User: The target is bacterial large ribosomal subunit protein uL18: MSQIDKAARRQKIKARSRATVHGNATRPRLCVYRSLSQIYAQLIDDESGKTLMAVSTMSKDNAGLQGSKSERSAAVGKQLAEKAIAQGISNVVFDRNGFRYHGRIKALADGAREAGLIF

The starting antibody Fv is: VH: QVQLVQSGAEVKKPGSSVKVSCKASGYNFTLAIMSWVRQAPGQGLEYLGIIFVIMDVKNYNEKFKGRVTITADKSTSTAYMELSSLRSEDTAVYYCARDELVPVNEEEYPEVWGQGTMVTVSS VL: DVVMTQSPLSLPVTLGQPASISCRSSQSLLESDGSNDLYWFQQRPGQSPRRLIYEASNRDSGVPDRFSGSGSGTDFTLKISRVEAEDVGVYYCMQDKNFPYTFGQGTKLEIK

Computed backbone of the complex, before any changes:
């Protein structure tokens, strides 16, 4: 696949995800962002524009996290799921068909699912 | 196009404070992990601290023993580093930097460094 | 703090020849998944630092393939297969396993 074809495919995936992924207070949108050193996840109510909760590897609660970057990412996913479930949120919206759904982002999502978050 | 533009050079006396600004142009400042790094003349690089802007979570290098304060102003997309009780050994170029950020299904935001701010501490 | 030790500190090289820079950490940078928390930065004269290599062996976007990183645990190497004039500057290794993140002393690469 040429570089032009890969770029066009990325743009098409991005546009489709934006059109179909919409969160609300009872089924918020799971957003995941990573840097090389850190990962961050939040649950967003798109109707109110509010972030309902967020967890990152930089959170003070995570100062003692052990393991690989992927293992710490899974722990963050689990923490987010536990917070969400404690507040009555068990279903979220997340588009896992994106071109970045692997590695640490997948590890976070898998951790969240293991802890009971449905998506 | 993402840029980090820092405030201009400063000359300070020992015992005073300096506050260096780092203005981000572009997008997603709130999701930024911003670092402050310094380089004394002829010396290597040294981390001062990190802020994750959206959560307002900070880690400081203990070497500075509470003399450093890192803040961010989301409304102006500007990060700040303040170093107090200045000593001559604090003479250095101070850099801000933003780590690479990779959102799902979006273009990545590459690592970016500011141009540096020379702070000279002399009597 | 994790101590990062580079050698050599000064590296004069003839244009077109290979260059090799060593970095040693006081603690293992190896993660349980096999990745290493080791990075290489380049600082050209009068410029801000630029990351070249992440996780010991992966080139950043836009970094020429003449740059390569290797090593694991406590011993790491940056290689330039064929030095060009634009490669003049100071090279730093850096670890992000433990905060504060720490740099090596730097290796000044010069054309002789």

Advisor: All structures and binding outcomes here are predictions, with no measurements behind them.

User: Numbering each chain sequentially, with target residues unprefixed: H:Leu31 touches Tyr33 and Tyr40, H:Phe52 touches Tyr40, Ser56 and Met58, and H:Val102 meets Arg34 and Arg100. Real talk, are H:p.Leu31Met, H:p.Phe52Glu and H:p.Val102Gln together bad news?

Advisor: Yes, predicted binding suffers, and no reliable pose emerges. Replacing an aromatic ring with a charge may cost packing. The start remains the running best.

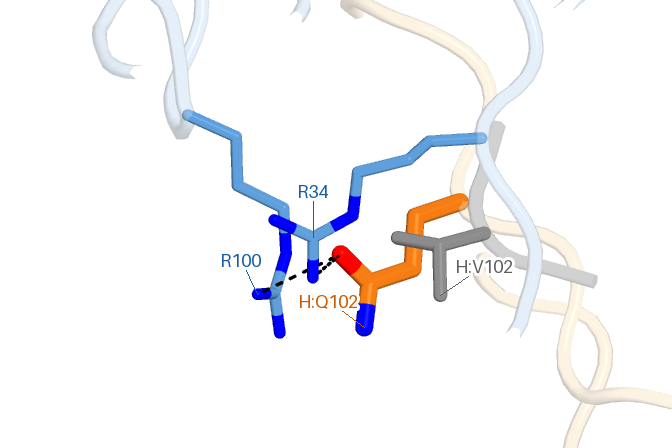
H:p.Val102Gln beside Arg34 and Arg100, with the old side chain gray, the new orange and target residues blue. These views use one predicted model apiece and draw its polar contacts as dashes; the discussion ignores those that don't recur across predictions.

User: H:Ile33 contacts Gln38 and Met58, H:Met55 contacts Tyr40, Val55 and Ser56, H:Glu106 pairs with Arg18, and L:Tyr101 hydrogen-bonds to Gln38. Your verdict on H:p.Ile33Val, H:p.Met55Val, H:p.Glu106Trp and L:p.Tyr101Ser: help, hindrance or neither?

Advisor: Neither, really; predicted binding is similar, so the start stays. In a shifted pose, H:Trp106 lies against Arg10 and Lys14, perhaps offsetting contacts the smaller residues lose.

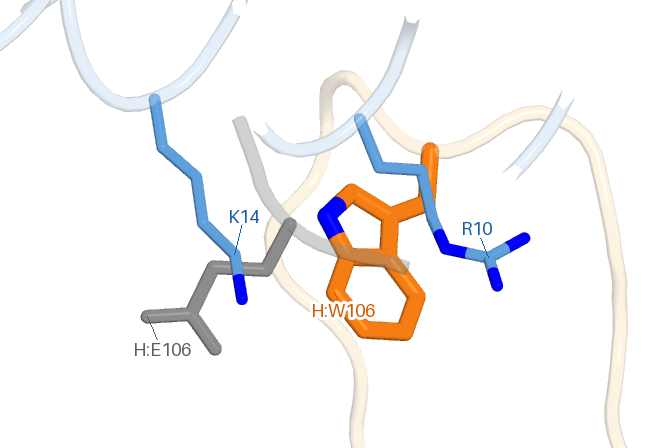
H:p.Glu106Trp near Arg10 and Lys14, with the old binder overlaid on the new pose.

User: H:Glu106 pairs with Arg18, H:Glu107 grazes Lys14, and L:Ser32 and L:Tyr39 hydrogen-bond to Glu71 and Lys69 respectively. Do H:p.Glu106Asp, H:p.Glu107Lys, L:p.Ser32Thr and L:p.Tyr39Asn tighten or loosen the complex?

Advisor: They loosen the modelled complex, leaving its geometry uncertain. Shortening one acid and reversing another's charge may suit this basic patch poorly.

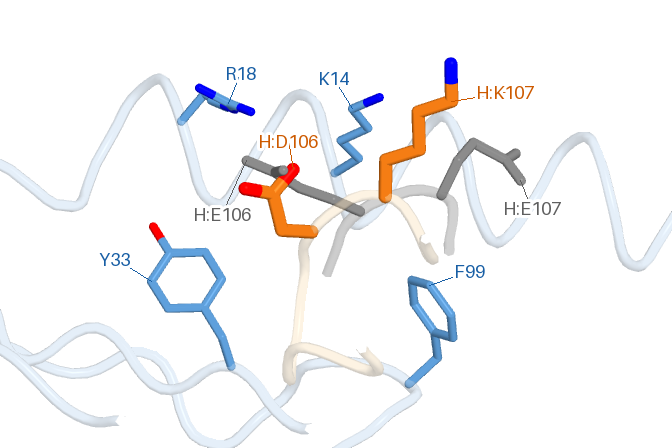
H:p.Glu106Asp and H:p.Glu107Lys near Lys14 and Arg18, overlaid on the earlier pose.

User: H:Met55 rests on Tyr40 and H:Pro103 on Tyr33, while H:Glu106 and H:Glu108 pair with Arg18 and Arg100. Should I prioritize H:p.Met55Trp, H:p.Pro103Met, H:p.Glu106Leu and H:p.Glu108Tyr?

Advisor: No, deprioritize them; computed binding falls. Removing both salt bridges could contribute, but there is no dependable pose to check.

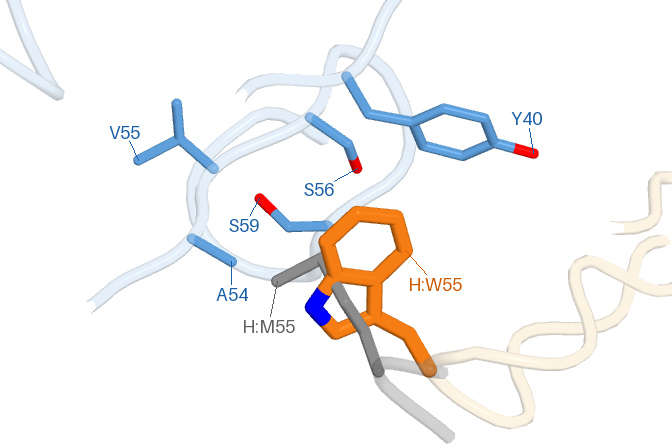
H:p.Met55Trp near Tyr40, Val55 and Ser56.

User: In CDR-H3, H:Asn105 hydrogen-bonds to Ser17 and the backbones of Gly98 and Phe99. Would ordering H:p.Asn105Ile give me a better binder?

Advisor: Yes, a better predicted binder, now the running best. Isoleucine settles against Ile13 and Phe99, and H:Val104 also reaches Phe99. In this setting, nonpolar packing apparently outweighs the lost hydrogen bonds.

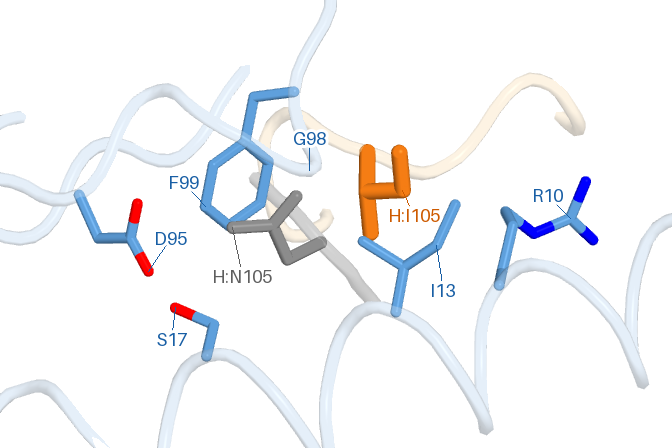
H:p.Asn105Ile among Ile13, Ser17 and Phe99.

User: In CDR-H2, H:Met55 now touches Tyr40 and Ser56. Is H:p.Met55Glu bad news?

Advisor: No, good news: predicted binding rises, and the edit carries forward. Glutamate still leans on Tyr40 and adds hydrogen bonds to Ser56 and Ser59. Its carboxylate probably suits those serines better than methionine does.

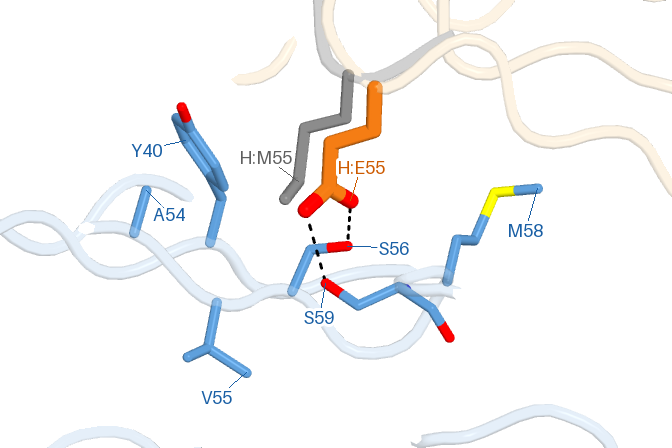
H:p.Met55Glu beside Tyr40, Ser56 and Ser59.

User: H:Glu55 holds those serines, H:Asn59 brushes Met58, L:Glu31 bonds to Lys69's backbone, and L:Tyr101 to Gln38. Your verdict on H:p.Glu55Ala, H:p.Asn59Asp, L:p.Glu31Phe and L:p.Tyr101Asn?

Advisor: A large predicted hindrance, with no trustworthy pose. Alanine and phenylalanine cannot replace the glutamates' side-chain hydrogen bonds, which may explain it.

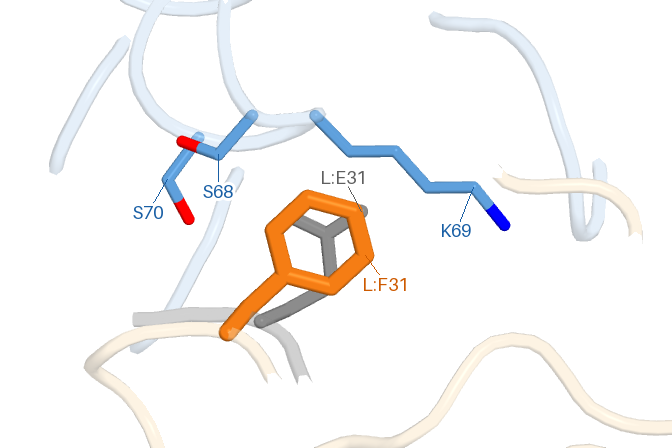
L:p.Glu31Phe near Ser68, Lys69 and Ser70, overlaid on the earlier pose.

User: H:Leu101 in CDR-H3 nestles among Tyr33, Arg34, Gln38 and Ile39. Does H:p.Leu101Tyr tighten or loosen the complex?

Advisor: It greatly loosens the modelled complex. Tyrosine keeps only Tyr33, and farther along the loop H:Val104 and H:Ile105 lose packing. The ring is probably too bulky for leucine's niche.

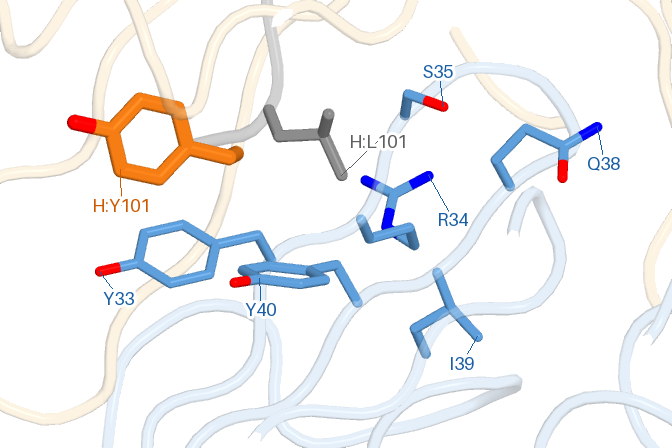
H:p.Leu101Tyr among Tyr33, Arg34, Gln38 and Ile39.

User: H:Asn59 grazes Met58, H:Pro103 touches Tyr33, H:Glu108 now pairs with Arg10, and L:Asp37 with Lys69. Should I prioritize H:p.Asn59Trp, H:p.Pro103Phe, H:p.Glu108Asp and L:p.Asp37Trp?

Advisor: No, expected binding falls. The aromatics touch the same partners and H:Asp108 pairs with Lys14, but the pose shifts. Losing a Lys69 salt bridge and some H:Leu101 packing may be responsible.

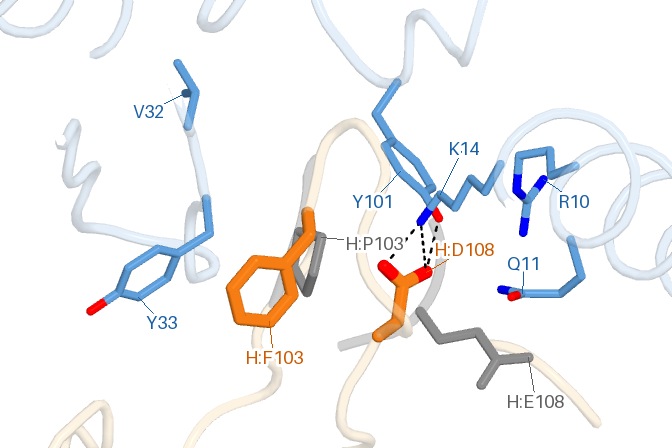
H:p.Pro103Phe and H:p.Glu108Asp near Arg10, Lys14 and Tyr33.

User: H:Glu55 bonds to Ser56 and Ser59, H:Val104 lies along Val32 to Arg34, and H:Tyr109 covers Arg34 to Leu36. Would ordering H:p.Glu55Leu, H:p.Val104Ala and H:p.Tyr109Phe give me a better binder?

Advisor: No, a worse one, as modelled. Phenylalanine keeps tyrosine's contacts, so likelier causes are leucine's missing serine bonds and alanine's reduced packing against the strand.

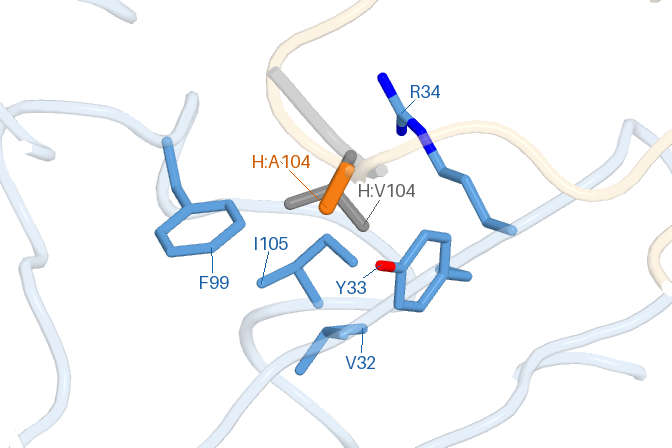
H:p.Val104Ala beside Val32, Tyr33 and Arg34.

User: H:Phe52 contacts Tyr40, Ser56 and Met58, H:Asp56 has no stable partner, H:Ile105 touches Ile13 and Phe99, and L:Glu55 pairs with Arg34. Are H:p.Phe52His, H:p.Asp56Asn, H:p.Ile105Leu and L:p.Glu55Asp bad news?

Advisor: Yes, predicted binding suffers badly. Histidine bonds to Ser56, but leucine moves toward Ser17 and Asp95, and the shorter L:Asp55 loses Arg34. H:Leu101 also sheds contacts, so several modest changes in shape may add up.

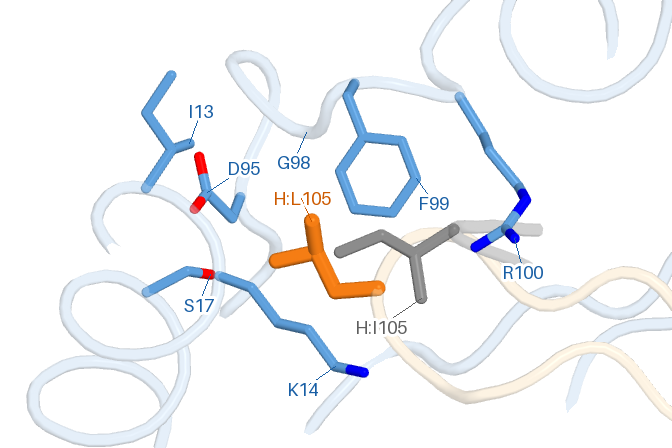
H:p.Ile105Leu among Ile13, Ser17, Asp95 and Phe99.

User: H:Val57 touches Met58 and Ser59, H:Ile105 touches Ile13 and Phe99, H:Glu108 pairs with Arg10, and L:Lys97 skims Arg72. Your verdict on H:p.Val57Ala, H:p.Ile105Asn, H:p.Glu108Tyr and L:p.Lys97Phe?

Advisor: A large predicted help, and the new running best. L:Phe97 rests on Ser68 and bonds to Arg72 through its backbone. H:Ala57 keeps Met58, the restored H:Asn105 touches Gly98 and Phe99, and H:Tyr108 has no lasting contact. Removing a positive charge near Arg72 may help, though no edit is isolated. Evidently H:Ile105 is dispensable here.

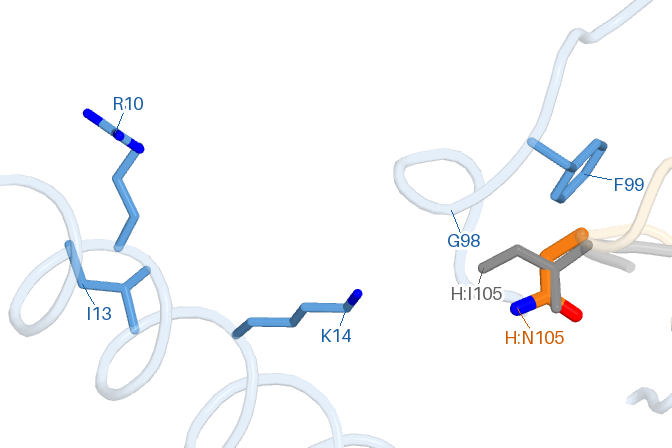
H:p.Ile105Asn near Ile13, Gly98 and Phe99.

User: H:Leu101 sits between Tyr33 and Tyr40, H:Glu107 brushes Arg34 and Arg100, L:Glu31 bonds along Ser68 to Ser70, and L:Tyr101 to Gln38. Do H:p.Leu101Gln, H:p.Glu107Thr, L:p.Glu31Gln and L:p.Tyr101Asp tighten or loosen the complex?

Advisor: They loosen the modelled complex severely, and no pose is convincing. A polar amide in leucine's niche is one plausible cause.

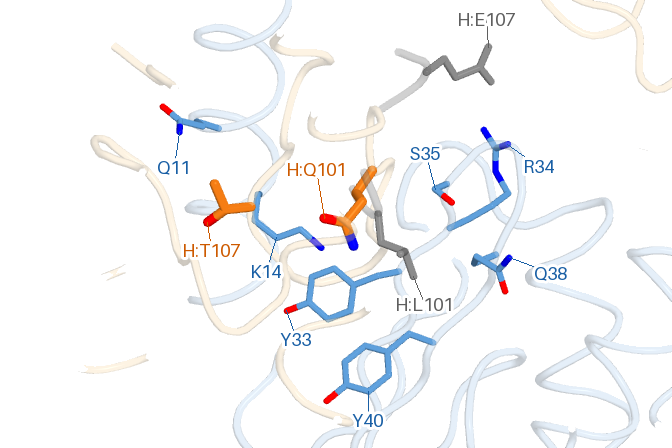
H:p.Leu101Gln and H:p.Glu107Thr near Lys14, Tyr33, Arg34 and Tyr40.

User: H:Leu31 and H:Phe52 share Tyr40, H:Ala57 touches Met58, and L:Asn98 grazes Gly67 and Arg72. Should I prioritize H:p.Leu31Tyr, H:p.Phe52Asp, H:p.Ala57His and L:p.Asn98Tyr?

Advisor: No, computed binding falls. Histidine reaches Ser59, but H:Tyr31 and H:Asp52 both miss Tyr40, and H:Glu55 loses its serine bonds. Disrupting that cluster probably matters.

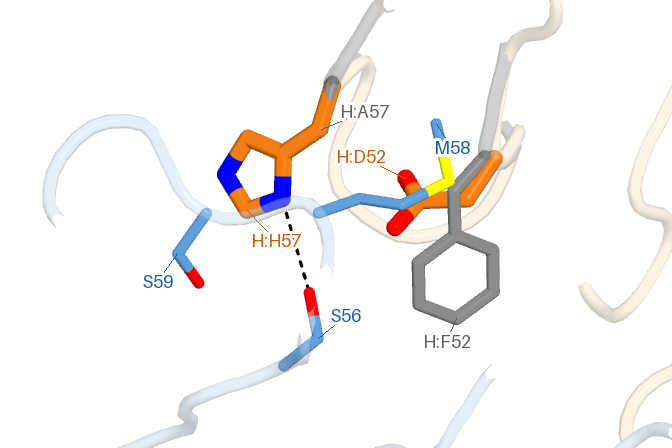
H:p.Phe52Asp and H:p.Ala57His near Ser56, Met58 and Ser59, with the old binder overlaid on the new pose.

User: H:Leu31 touches Tyr33 and Tyr40, H:Val104 contacts Val32, Phe99 and the target's Ile105, and H:Tyr109 covers Ser35 and Leu36. Would ordering H:p.Leu31Met, H:p.Val104Ile and H:p.Tyr109Val give me a better binder?

Advisor: Yes, a better predicted binder, which becomes the running best. Methionine keeps both tyrosines, while H:Val109 loses contact. H:Ile104 keeps the backbone bond to Val32 and reaches Phe94 instead of Phe99, perhaps filling that hydrophobic site better, though its contribution is not isolated.

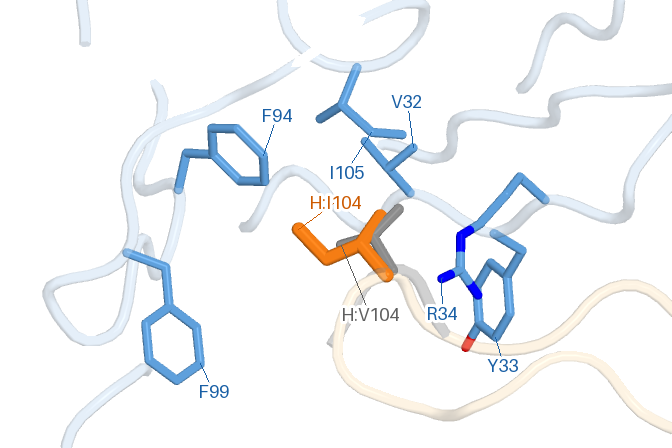
H:p.Val104Ile among the target's Val32, Phe94, Phe99 and Ile105.

User: H:Val102 bonds to Arg34, backbone to backbone. Real talk, is H:p.Val102Gln alone bad news?

Advisor: No, it's neutral news for predicted binding, and the running best stands. The bond survives, presumably because it needs no particular side chain. With H:Met31 also tolerated, suspicion for the first variant falls on H:p.Phe52Glu, although the backgrounds differ.

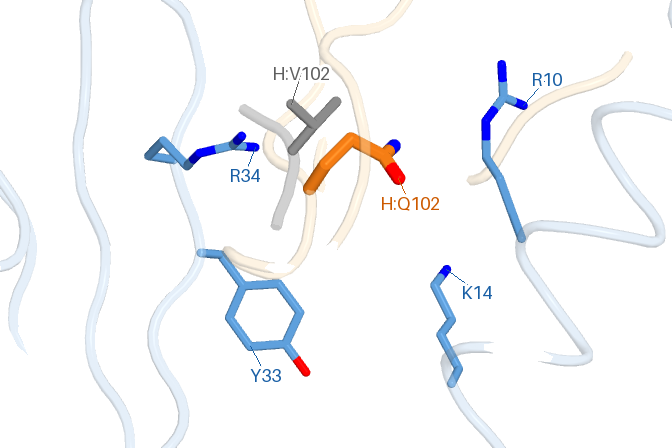
H:p.Val102Gln near Tyr33 and Arg34.

User: Which design is best overall, and what does this target want?

Advisor: The best design is: VH: QVQLVQSGAEVKKPGSSVKVSCKASGYNFTMAIMSWVRQAPGQGLEYLGIIFVIEDAKNYNEKFKGRVTITADKSTSTAYMELSSLRSEDTAVYYCARDELVPINEEYVPEVWGQGTMVTVSS VL: DVVMTQSPLSLPVTLGQPASISCRSSQSLLESDGSNDLYWFQQRPGQSPRRLIYEASNRDSGVPDRFSGSGSGTDFTLKISRVEAEDVGVYYCMQDFNFPYTFGQGTKLEIK

It is predicted to bind far better than the start, and carries H:p.Leu31Met, H:p.Met55Glu, H:p.Val57Ala, H:p.Val104Ile, H:p.Glu108Tyr, H:p.Tyr109Val and L:p.Lys97Phe.

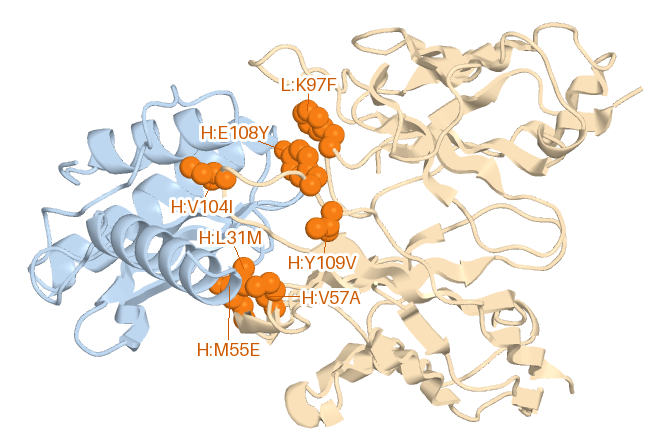
The final complex, with the target pale blue, the binder pale orange and side chains that differ from the start as orange spheres.

The predictions favor a CDR-H3 whose backbone pairs with Val32 and Arg34, with leucine at H:101 and a branched hydrophobic residue at H:104. Around Tyr40 they favor phenylalanine at H:52, leucine or methionine at H:31, and glutamate at H:55 to reach Ser56 and Ser59. H:102 accepts valine or glutamine, while the choice of isoleucine or asparagine at H:105 may depend on the other edits.

In the best model, H:Tyr108 covers Arg34 to Leu36, L:Phe97 lies on Gly67 and Ser68, and the acids L:Glu31, L:Asp37 and L:Asp96 surround Lys69.

The clearest thing to avoid is tyrosine at H:101. Combined edits also argue, less directly, against a polar residue there, an acid at H:52, and removing the polar partners of Lys69.